Designing a minibinder for a Clostridium 3H domain-containing protein

The target is a 3H domain-containing protein from Clostridium, possibly just one domain of it: MRAKGENIIATPDGYSLIEKNNRYRDVIVTKHSNEDLKREMEIIVKYGGIIEDVIISHSVYGEITGSIMVKNLNDLNKFLERYNSNDTIPLSMLTNGIHMHIISSIDKESMELIKKELKDEGFLI

The starting binder: QSRRRLRERFDWERVKRPLKQFLRAQIEQYEGMSERRKERLRNFLRRQFRKRIGLEDEDFDEIYREAEEEVRRERQ

Here is the predicted structure of the unmutated complex.
């Protein structure tokens, strides 16, 4: 099965589709204090992770946070400003619970690095 | 597109466990509340999981029931 000089055949349409859908996605669940939220999210973006969704539920005050698409430290800082400013209830009451994140990464290796560091920090459950 | 079904976006076998762990935590938070409030929680979470991550109602109900049973067993 040797075809000298033939590369992987890609049409413009096929090539475009491959590039569009190449991110590895996972769901993670974390538990930590409110002051650790920034560090948790920093770990994710440090390895090139994108935080696509954050889901937080509280029995009295909780709202599930929608799509946020945090890709870097600048996005993270903007998210944290909105998160902190929209709340008349102390964030410690909302974030002492468990968070669910949908995250994506370039590949499986990056995702495993994210998970390992989150686990080492005691955030991953 | 915008909201694809979970099974089309994720490896279901990998994501079922963390989803169930999240649900167990929510169920535990409501344990002492009325059945009406628990039902409102379940309906709220079902809608959000469908909307945000594409989990079908049948799959949500299955893992929610499993989580309820696990929480009950651990309390004995």
């Amino acid at each position: 099965m040797r075809a000298k000089g033939e590369n992987i055949i890609a049409t413009p349409d096929g090539y475009s589709l491959i590039e569009k859908n190449n991110r590895y996605r996972d769901v993670i669940v974390t538990k930590h204090s409110n002051e650790d939220l920034k560090r948790e999210m920093e770990i994710i973006v440090k390895y090139g992770g994108i935080i696509e969704d954050v889901i937080i539920s509280h029995s009295v005050y909780g709202e599930i946070t929608g799509s946020i698409m945090v890709k870097n430290l600048n996005d993270l800082n903007k998210f944290l400003e909105r998160y902190n400013s929209n709340d008349t209830i102390p964030l410690s009451m909302l974030t002492n619970g468990i968070h669910m994140h949908i995250i994506s990464s370039i590949d499986k290796e990056s995702m495993e690095l994210i998970k390992k560091e989150l686990k080492d920090e005691g955030f991953l459950i | 597109q915008s909201r694809r079904r979970l099974r089309e976006r994720f490896d279901w076998e990998r994501v079922k466990r963390p989803l169930k762990q999240f649900l167990r935590a929510q169920i535990e938070q409501y344990e002492g509340m009325s059945e009406r409030r628990k039902e409102r929680l379940r309906n709220f979470l079902r809608r959000q999981f469908r909307k945000r991550i594409g989990l079908e109602d049948e799959d949500f109900d299955e893992i929610y029931r499993e989580a309820e049973e696990e929480v009950r067993r651990e309390r004995q």

All structures and binding effects described here are computed, and none is measured.

Does F49M affect binding, given that Phe49, in the binder's second helix, rests against the target's Met100? It doesn't appear to in the prediction, so the parent sequence stays. Methionine keeps that contact and reaches the target's Ile55, while binder Phe10 loses the target's Ile102. Either hydrophobic side chain seems to suit this spot.

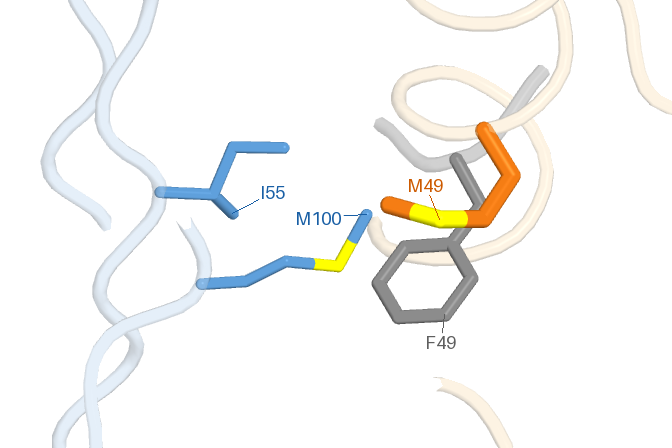
F49M beside target Ile55 and Met100, with the old side chain gray, the new one orange and target residues blue. Only one of the repeated predictions is pictured each time, with dashes for its possible hydrogen bonds; the description keeps to bonds found in a majority of the models.

Gln29, in the binder's first helix, hydrogen-bonds to the backbone of the target's Ser59, while Gln48, in the second, has no lasting contact. Can I order Q29E+Q48A without losing binding? Yes, binding is predicted to improve, and this becomes the parent sequence. Glu29 hydrogen-bonds to Ser59, and Ala48 sits against the target's Ile55. A carboxylate suits a serine hydroxyl and a methyl suits a hydrophobic strand residue, so either could be responsible.

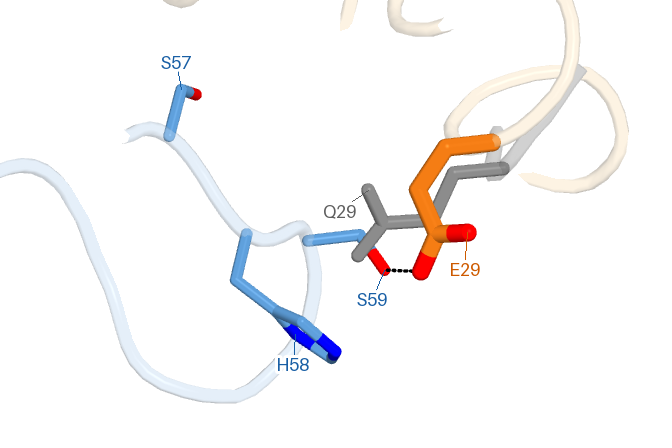
Q29E with target Ser57, His58 and Ser59.

Should I prioritize Y30F+L41Y? The binder's Tyr30 lies against target His58 and Ser59 and hydrogen-bonds to Ser57 and the His58 backbone, while its Leu41 grazes Ser57. No, predicted binding falls, and the pair is dropped. The model cannot place this candidate reliably. The missing hydroxyl at 30 or the added bulk at 41 may be the cause.

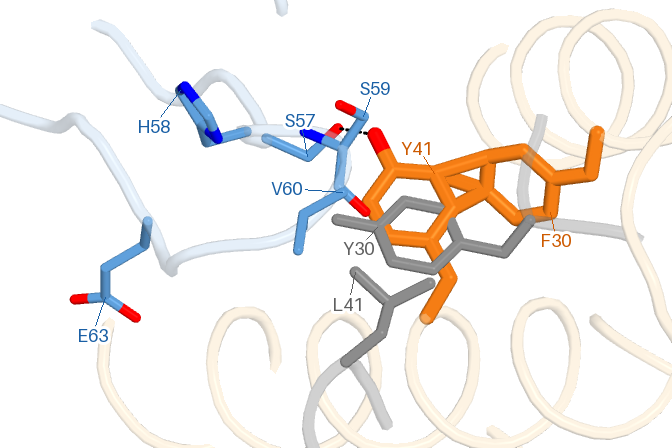
Y30F and L41Y near target Ser57, His58, Ser59 and Glu63.

In the binder's first helix, Leu19 touches the target's Met100, and Phe22 nestles among Val29, Ile55, Ile98 and Met100. Does L19I+F22E push affinity up or down? Far down, by prediction, with no dependable bound structure, so the parent sequence stands. Burying a charge in that hydrophobic patch is the likeliest problem, though Ile19 may contribute.

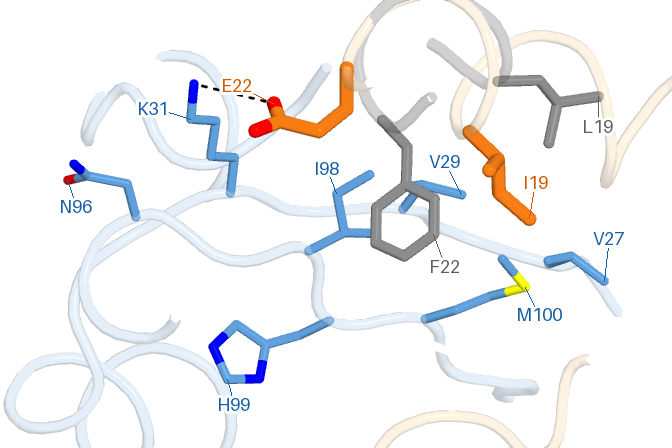
F22E and L19I near target Val27, Val29, Ile98 and Met100.

Does R4I+Y30F change binding? Arg4, in the binder's opening loop, has no regular partner, and Tyr30 hydrogen-bonds to target Ser57 and His58. Predicted binding is about the same, and neither substitution is kept. Ile4 finds no partner either, and Phe30 still leans on target His58 and Ser59 without the hydrogen bonds. The hydroxyl looks dispensable, which points to L41Y as the earlier problem.

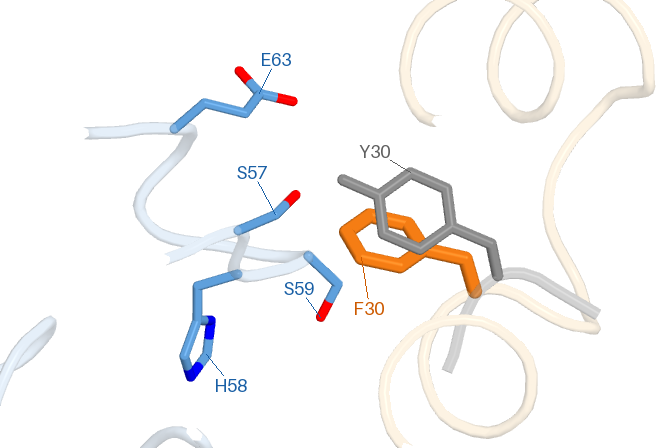
Y30F with target Ser57, His58, Ser59 and Glu63.

The binder's loop residue Arg9 sits near a like charge, the target's Arg25, and its first-helix Gln26 hydrogen-bonds to the target's Ser57. Can I order R9G+Q26N without losing binding? No, binding is expected to drop, and the pair is set aside. The binder's placement becomes uncertain. Asparagine may be too short to reach Ser57, but this candidate cannot separate the two substitutions.

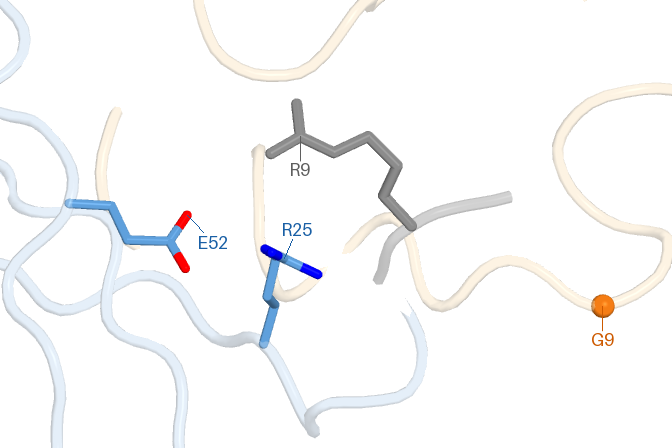
R9G near target Arg25 and Glu52, with the variant laid onto the parent's pose.

Should I prioritize V15N, where the valine in the binder's first helix touches the target's Val27? Yes, predicted binding rises, and Asn15 joins the parent sequence. It hydrogen-bonds to the target's Asp26 and the backbone of Val27. An amide can satisfy polar groups along this strand, which probably outweighs the hydrophobic contact given up.

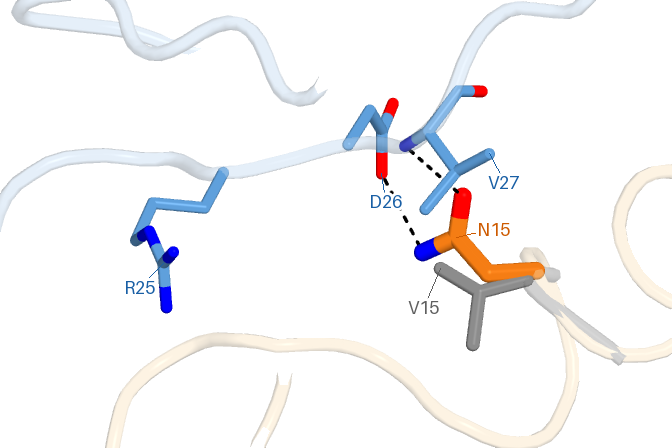
V15N with target Arg25, Asp26 and Val27, the old binder laid onto the new pose.

Arg42, in the binder's second helix, makes no sustained contact with the target. Which way does R42K move affinity? Down, in the prediction, so arginine stays. Lysine keeps the charge and also has no target partner, leaving the loss unexplained by the contacts.

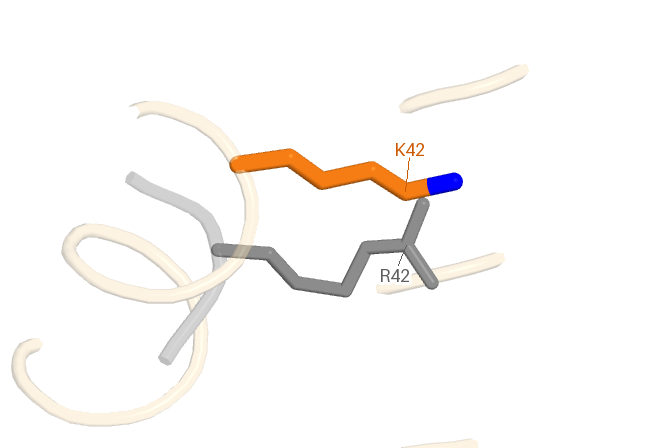
R42K, with no target residue close enough to be drawn.

Does R9E+R14I affect binding? The binder's Arg9 now touches the target's Tyr15, and its first-helix Arg14 lies against Asp26 and forms a salt bridge with Glu112. It seems to: modelled binding weakens sharply, and the pair is discarded. No convincing complex emerges. Isoleucine cannot pair with those acidic residues, a plausible cause, although Glu9 may also hurt.

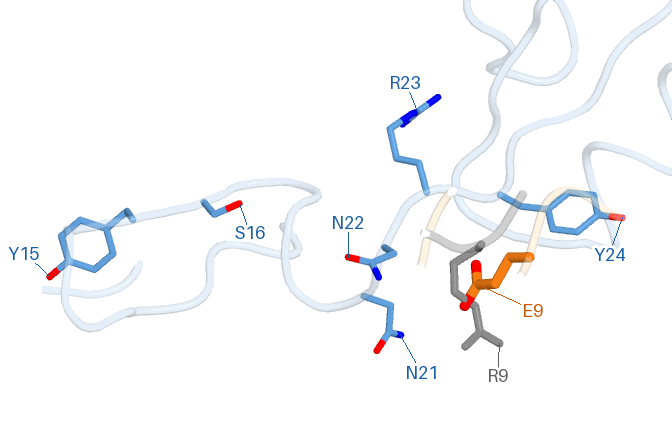
R9E near target Tyr15, Arg23 and Tyr24.

Pro18, in the binder's first helix, only brushes the target's Val27 and Val29. Can I order P18A without losing binding? No, the model expects a drop, so proline remains. Alanine keeps just a faint touch on Val29, and the binder shifts on the target. The proline ring may help set how this helix sits.

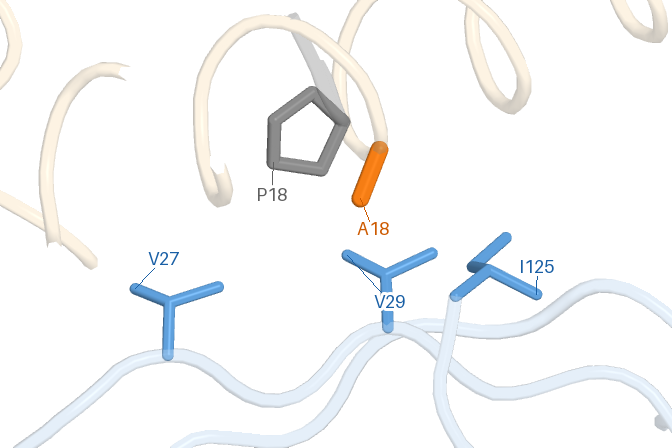
P18A with target Val27, Val29 and Ile125.

Should I prioritize L45R, given that Leu45, in the binder's second helix, makes only light contact with the target's Ile55? No, predicted binding falls steeply, and leucine stays. The candidate has no trustworthy docked position. A long, charged side chain probably fits poorly beside Ile55, or disturbs the binder's own packing.

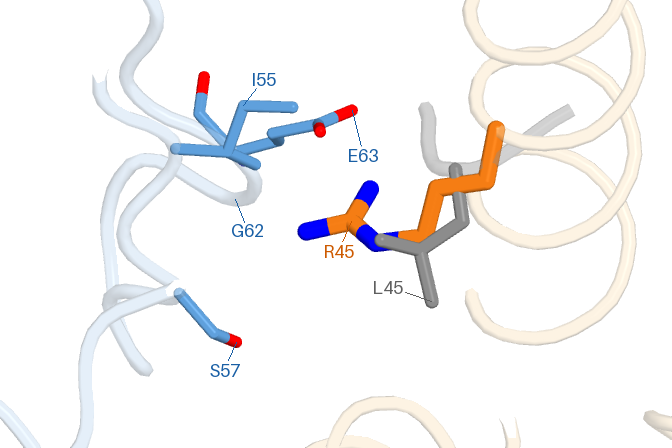
L45R near target Ile55, Ser57, Gly62 and Glu63.

Arg52, in the binder's second helix, forms a salt bridge with the target's Asp53, hydrogen-bonds to Thr65 and, through its backbone, to Arg25, and lies along Ile55 and Gly66. Does R52I raise or lower affinity? It is predicted to lower it and is not kept. Isoleucine touches target Asp53, Ile55 and Ile102 but makes none of the polar bonds, which hydrophobic contact apparently cannot replace.

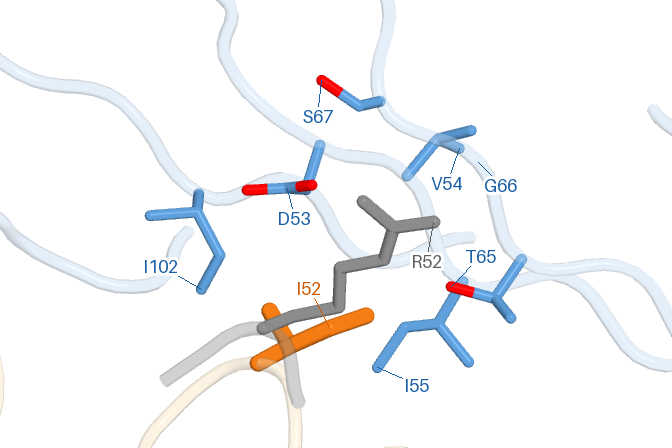
R52I with target Asp53, Ile55, Thr65, Gly66 and Ile102.

Does Q26L+E29K alter binding, when the binder's Gln26 and Glu29 hydrogen-bond to the target's Ser57 and Ser59, respectively? It seems to: computed binding is much weaker, so the parent sequence is unchanged. The model finds no reliable arrangement. Leucine's side chain cannot hydrogen-bond, and lysine turns an acceptor into a positively charged donor, so either could undo the hold on these serines.

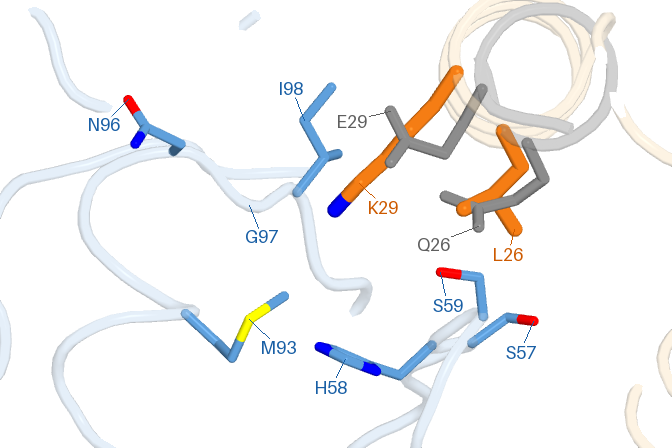
E29K and Q26L near target Ser57, His58, Ser59 and Ile98.

The binder's Arg9 rests on the target's Tyr15, while Arg17, in its first helix, has no consistent contact. Can I order R9G+R17P without losing binding? Yes, predicted binding improves greatly, and both are carried forward. Gly9 makes a backbone-to-backbone hydrogen bond with the target's Arg25, and binder Arg7 gains salt bridges to target Glu52 and Asp53. Pro17 has no target partner. Glycine may let the loop settle against the strand while proline shapes the helix. Since R9G accompanied a loss alongside Q26N, it cannot take sole credit.

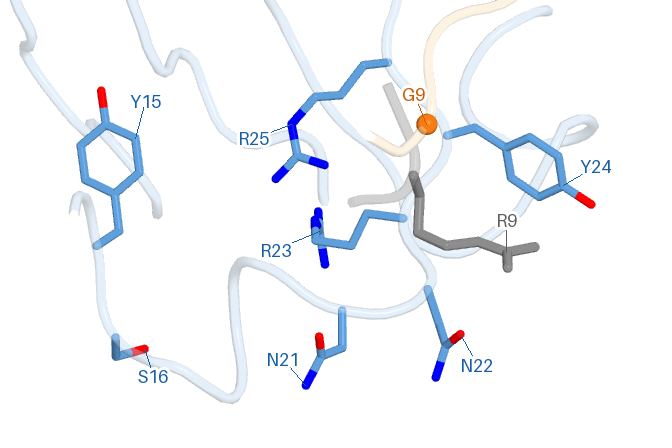
R9G with target Tyr15, Arg23, Tyr24 and Arg25.

Should I prioritize R4H+D11E? Both lie in the binder's opening loop, where Arg4 has no regular partner and Asp11 skims the target's Arg25. Yes, binding rises in the model, making this the parent sequence. His4 remains unengaged, while Glu11 forms a salt bridge with Lys108 on a target helix. Glutamate's extra reach is the likely explanation, though it is not tested alone.

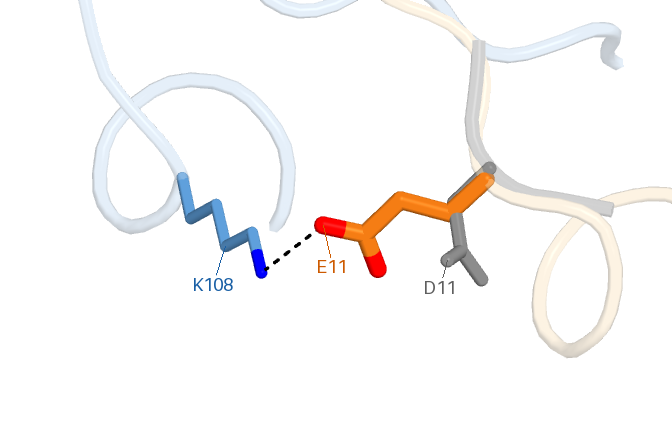
D11E with target Lys108.

The binder's Gly9 bonds to the backbone of the target's Arg25, and its Glu11 pairs with Lys108. Does G9D+E11W send affinity up or down? Down, the prediction says, so neither is adopted. Asp9 just grazes the target's Tyr24, while Trp11 hydrogen-bonds to the Arg25 backbone and touches Val27. These contacts apparently fail to make up for the lost Gly9 bond and Lys108 salt bridge, and binder Arg7, Glu8 and Phe10 lose contacts too.

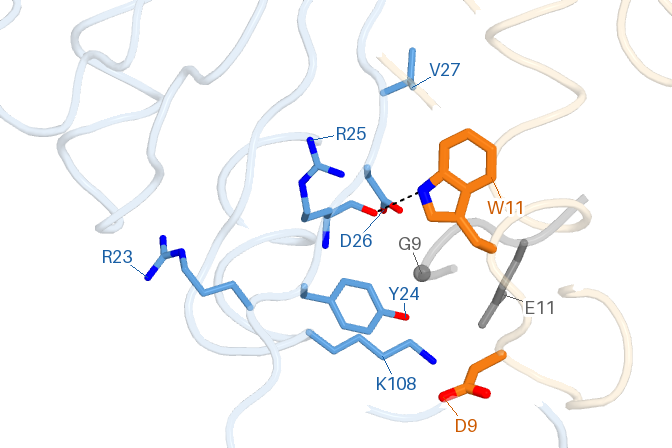
E11W and G9D with target Tyr24, Arg25, Val27 and Lys108.

Does A48Q matter, restoring the starting residue where the binder's Ala48 sits against the target's Ile55? It seems to: predicted binding weakens, and alanine is retained. Glutamine meets the target's Thr65 instead, and binder Phe44 loses target Ile64. A small side chain probably lets this helix lie closer, suggesting that Q48A contributed to the earlier gain.

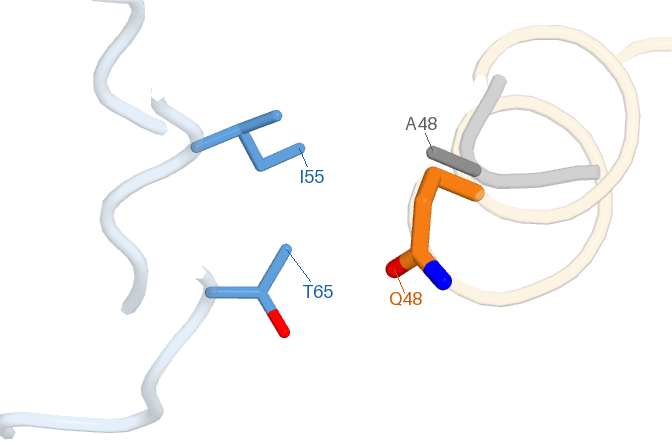
A48Q with target Ile55 and Thr65.

The binder's Phe22 contacts the target's Val29, Ile55, Ile98, His99 and Met100. Can I order F22L without losing binding? No, a large drop is predicted, and phenylalanine stays. Of those partners, leucine reaches only Val29 and Met100. Being hydrophobic seems insufficient here, as the patch appears to need the ring's size and shape.

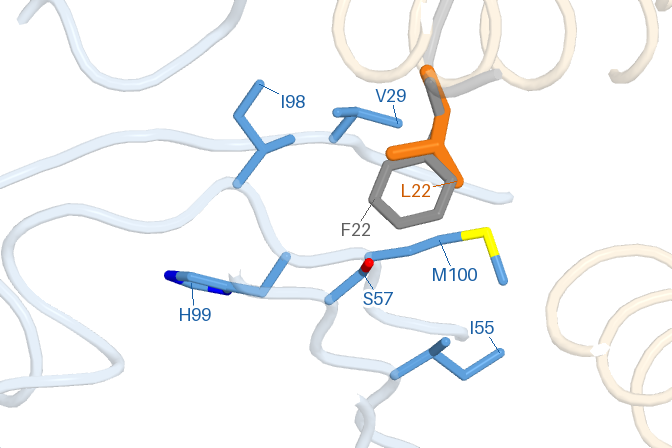
F22L with target Val29, Ile55, Ile98, His99 and Met100.

The best design carries R4H+R9G+D11E+V15N+R17P+Q29E+Q48A and is predicted to bind far better than the starting binder, with a confidently modelled interface: QSRHRLREGFEWERNKPPLKQFLRAQIEEYEGMSERRKERLRNFLRRAFRKRIGLEDEDFDEIYREAEEEVRRERQ

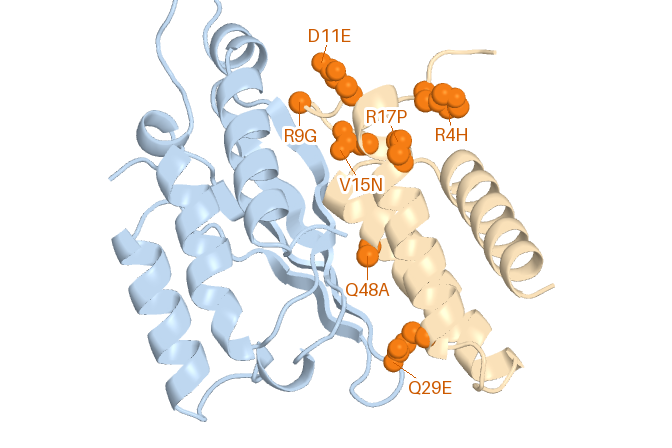
The final complex, with the target pale blue, the binder pale orange and side chains that differ from the start as orange spheres.

So what does this target want from a binder? The predictions favor a hydrophobic center, with binder Phe22 filling the patch around target Val29, Ile55, Ile98 and Met100. Around it they favor leucine at binder position 45, a small alanine at 48, phenylalanine or methionine at 49, and proline at 18.

At the edges, they favor matched polar groups: binder Asn15 against the target's Asp26 and Val27 backbone, and Arg52 against Asp53. With less certainty, because these changed only in pairs, they favor binder Gly9 beside the target's Arg25 backbone together with Pro17, Glu11 facing Lys108, Arg14 facing Asp26 and Glu112, and Gln26 and Glu29 facing Ser57 and Ser59. An aromatic ring at binder position 30 appears to serve with or without a hydroxyl.

The predictions argue against charge at binder positions 22 and 45, a smaller side chain at 22, glutamine at 48, and trading salt bridges for hydrophobic contact. They also favor keeping binder Arg42, although it has no steady partner on the target.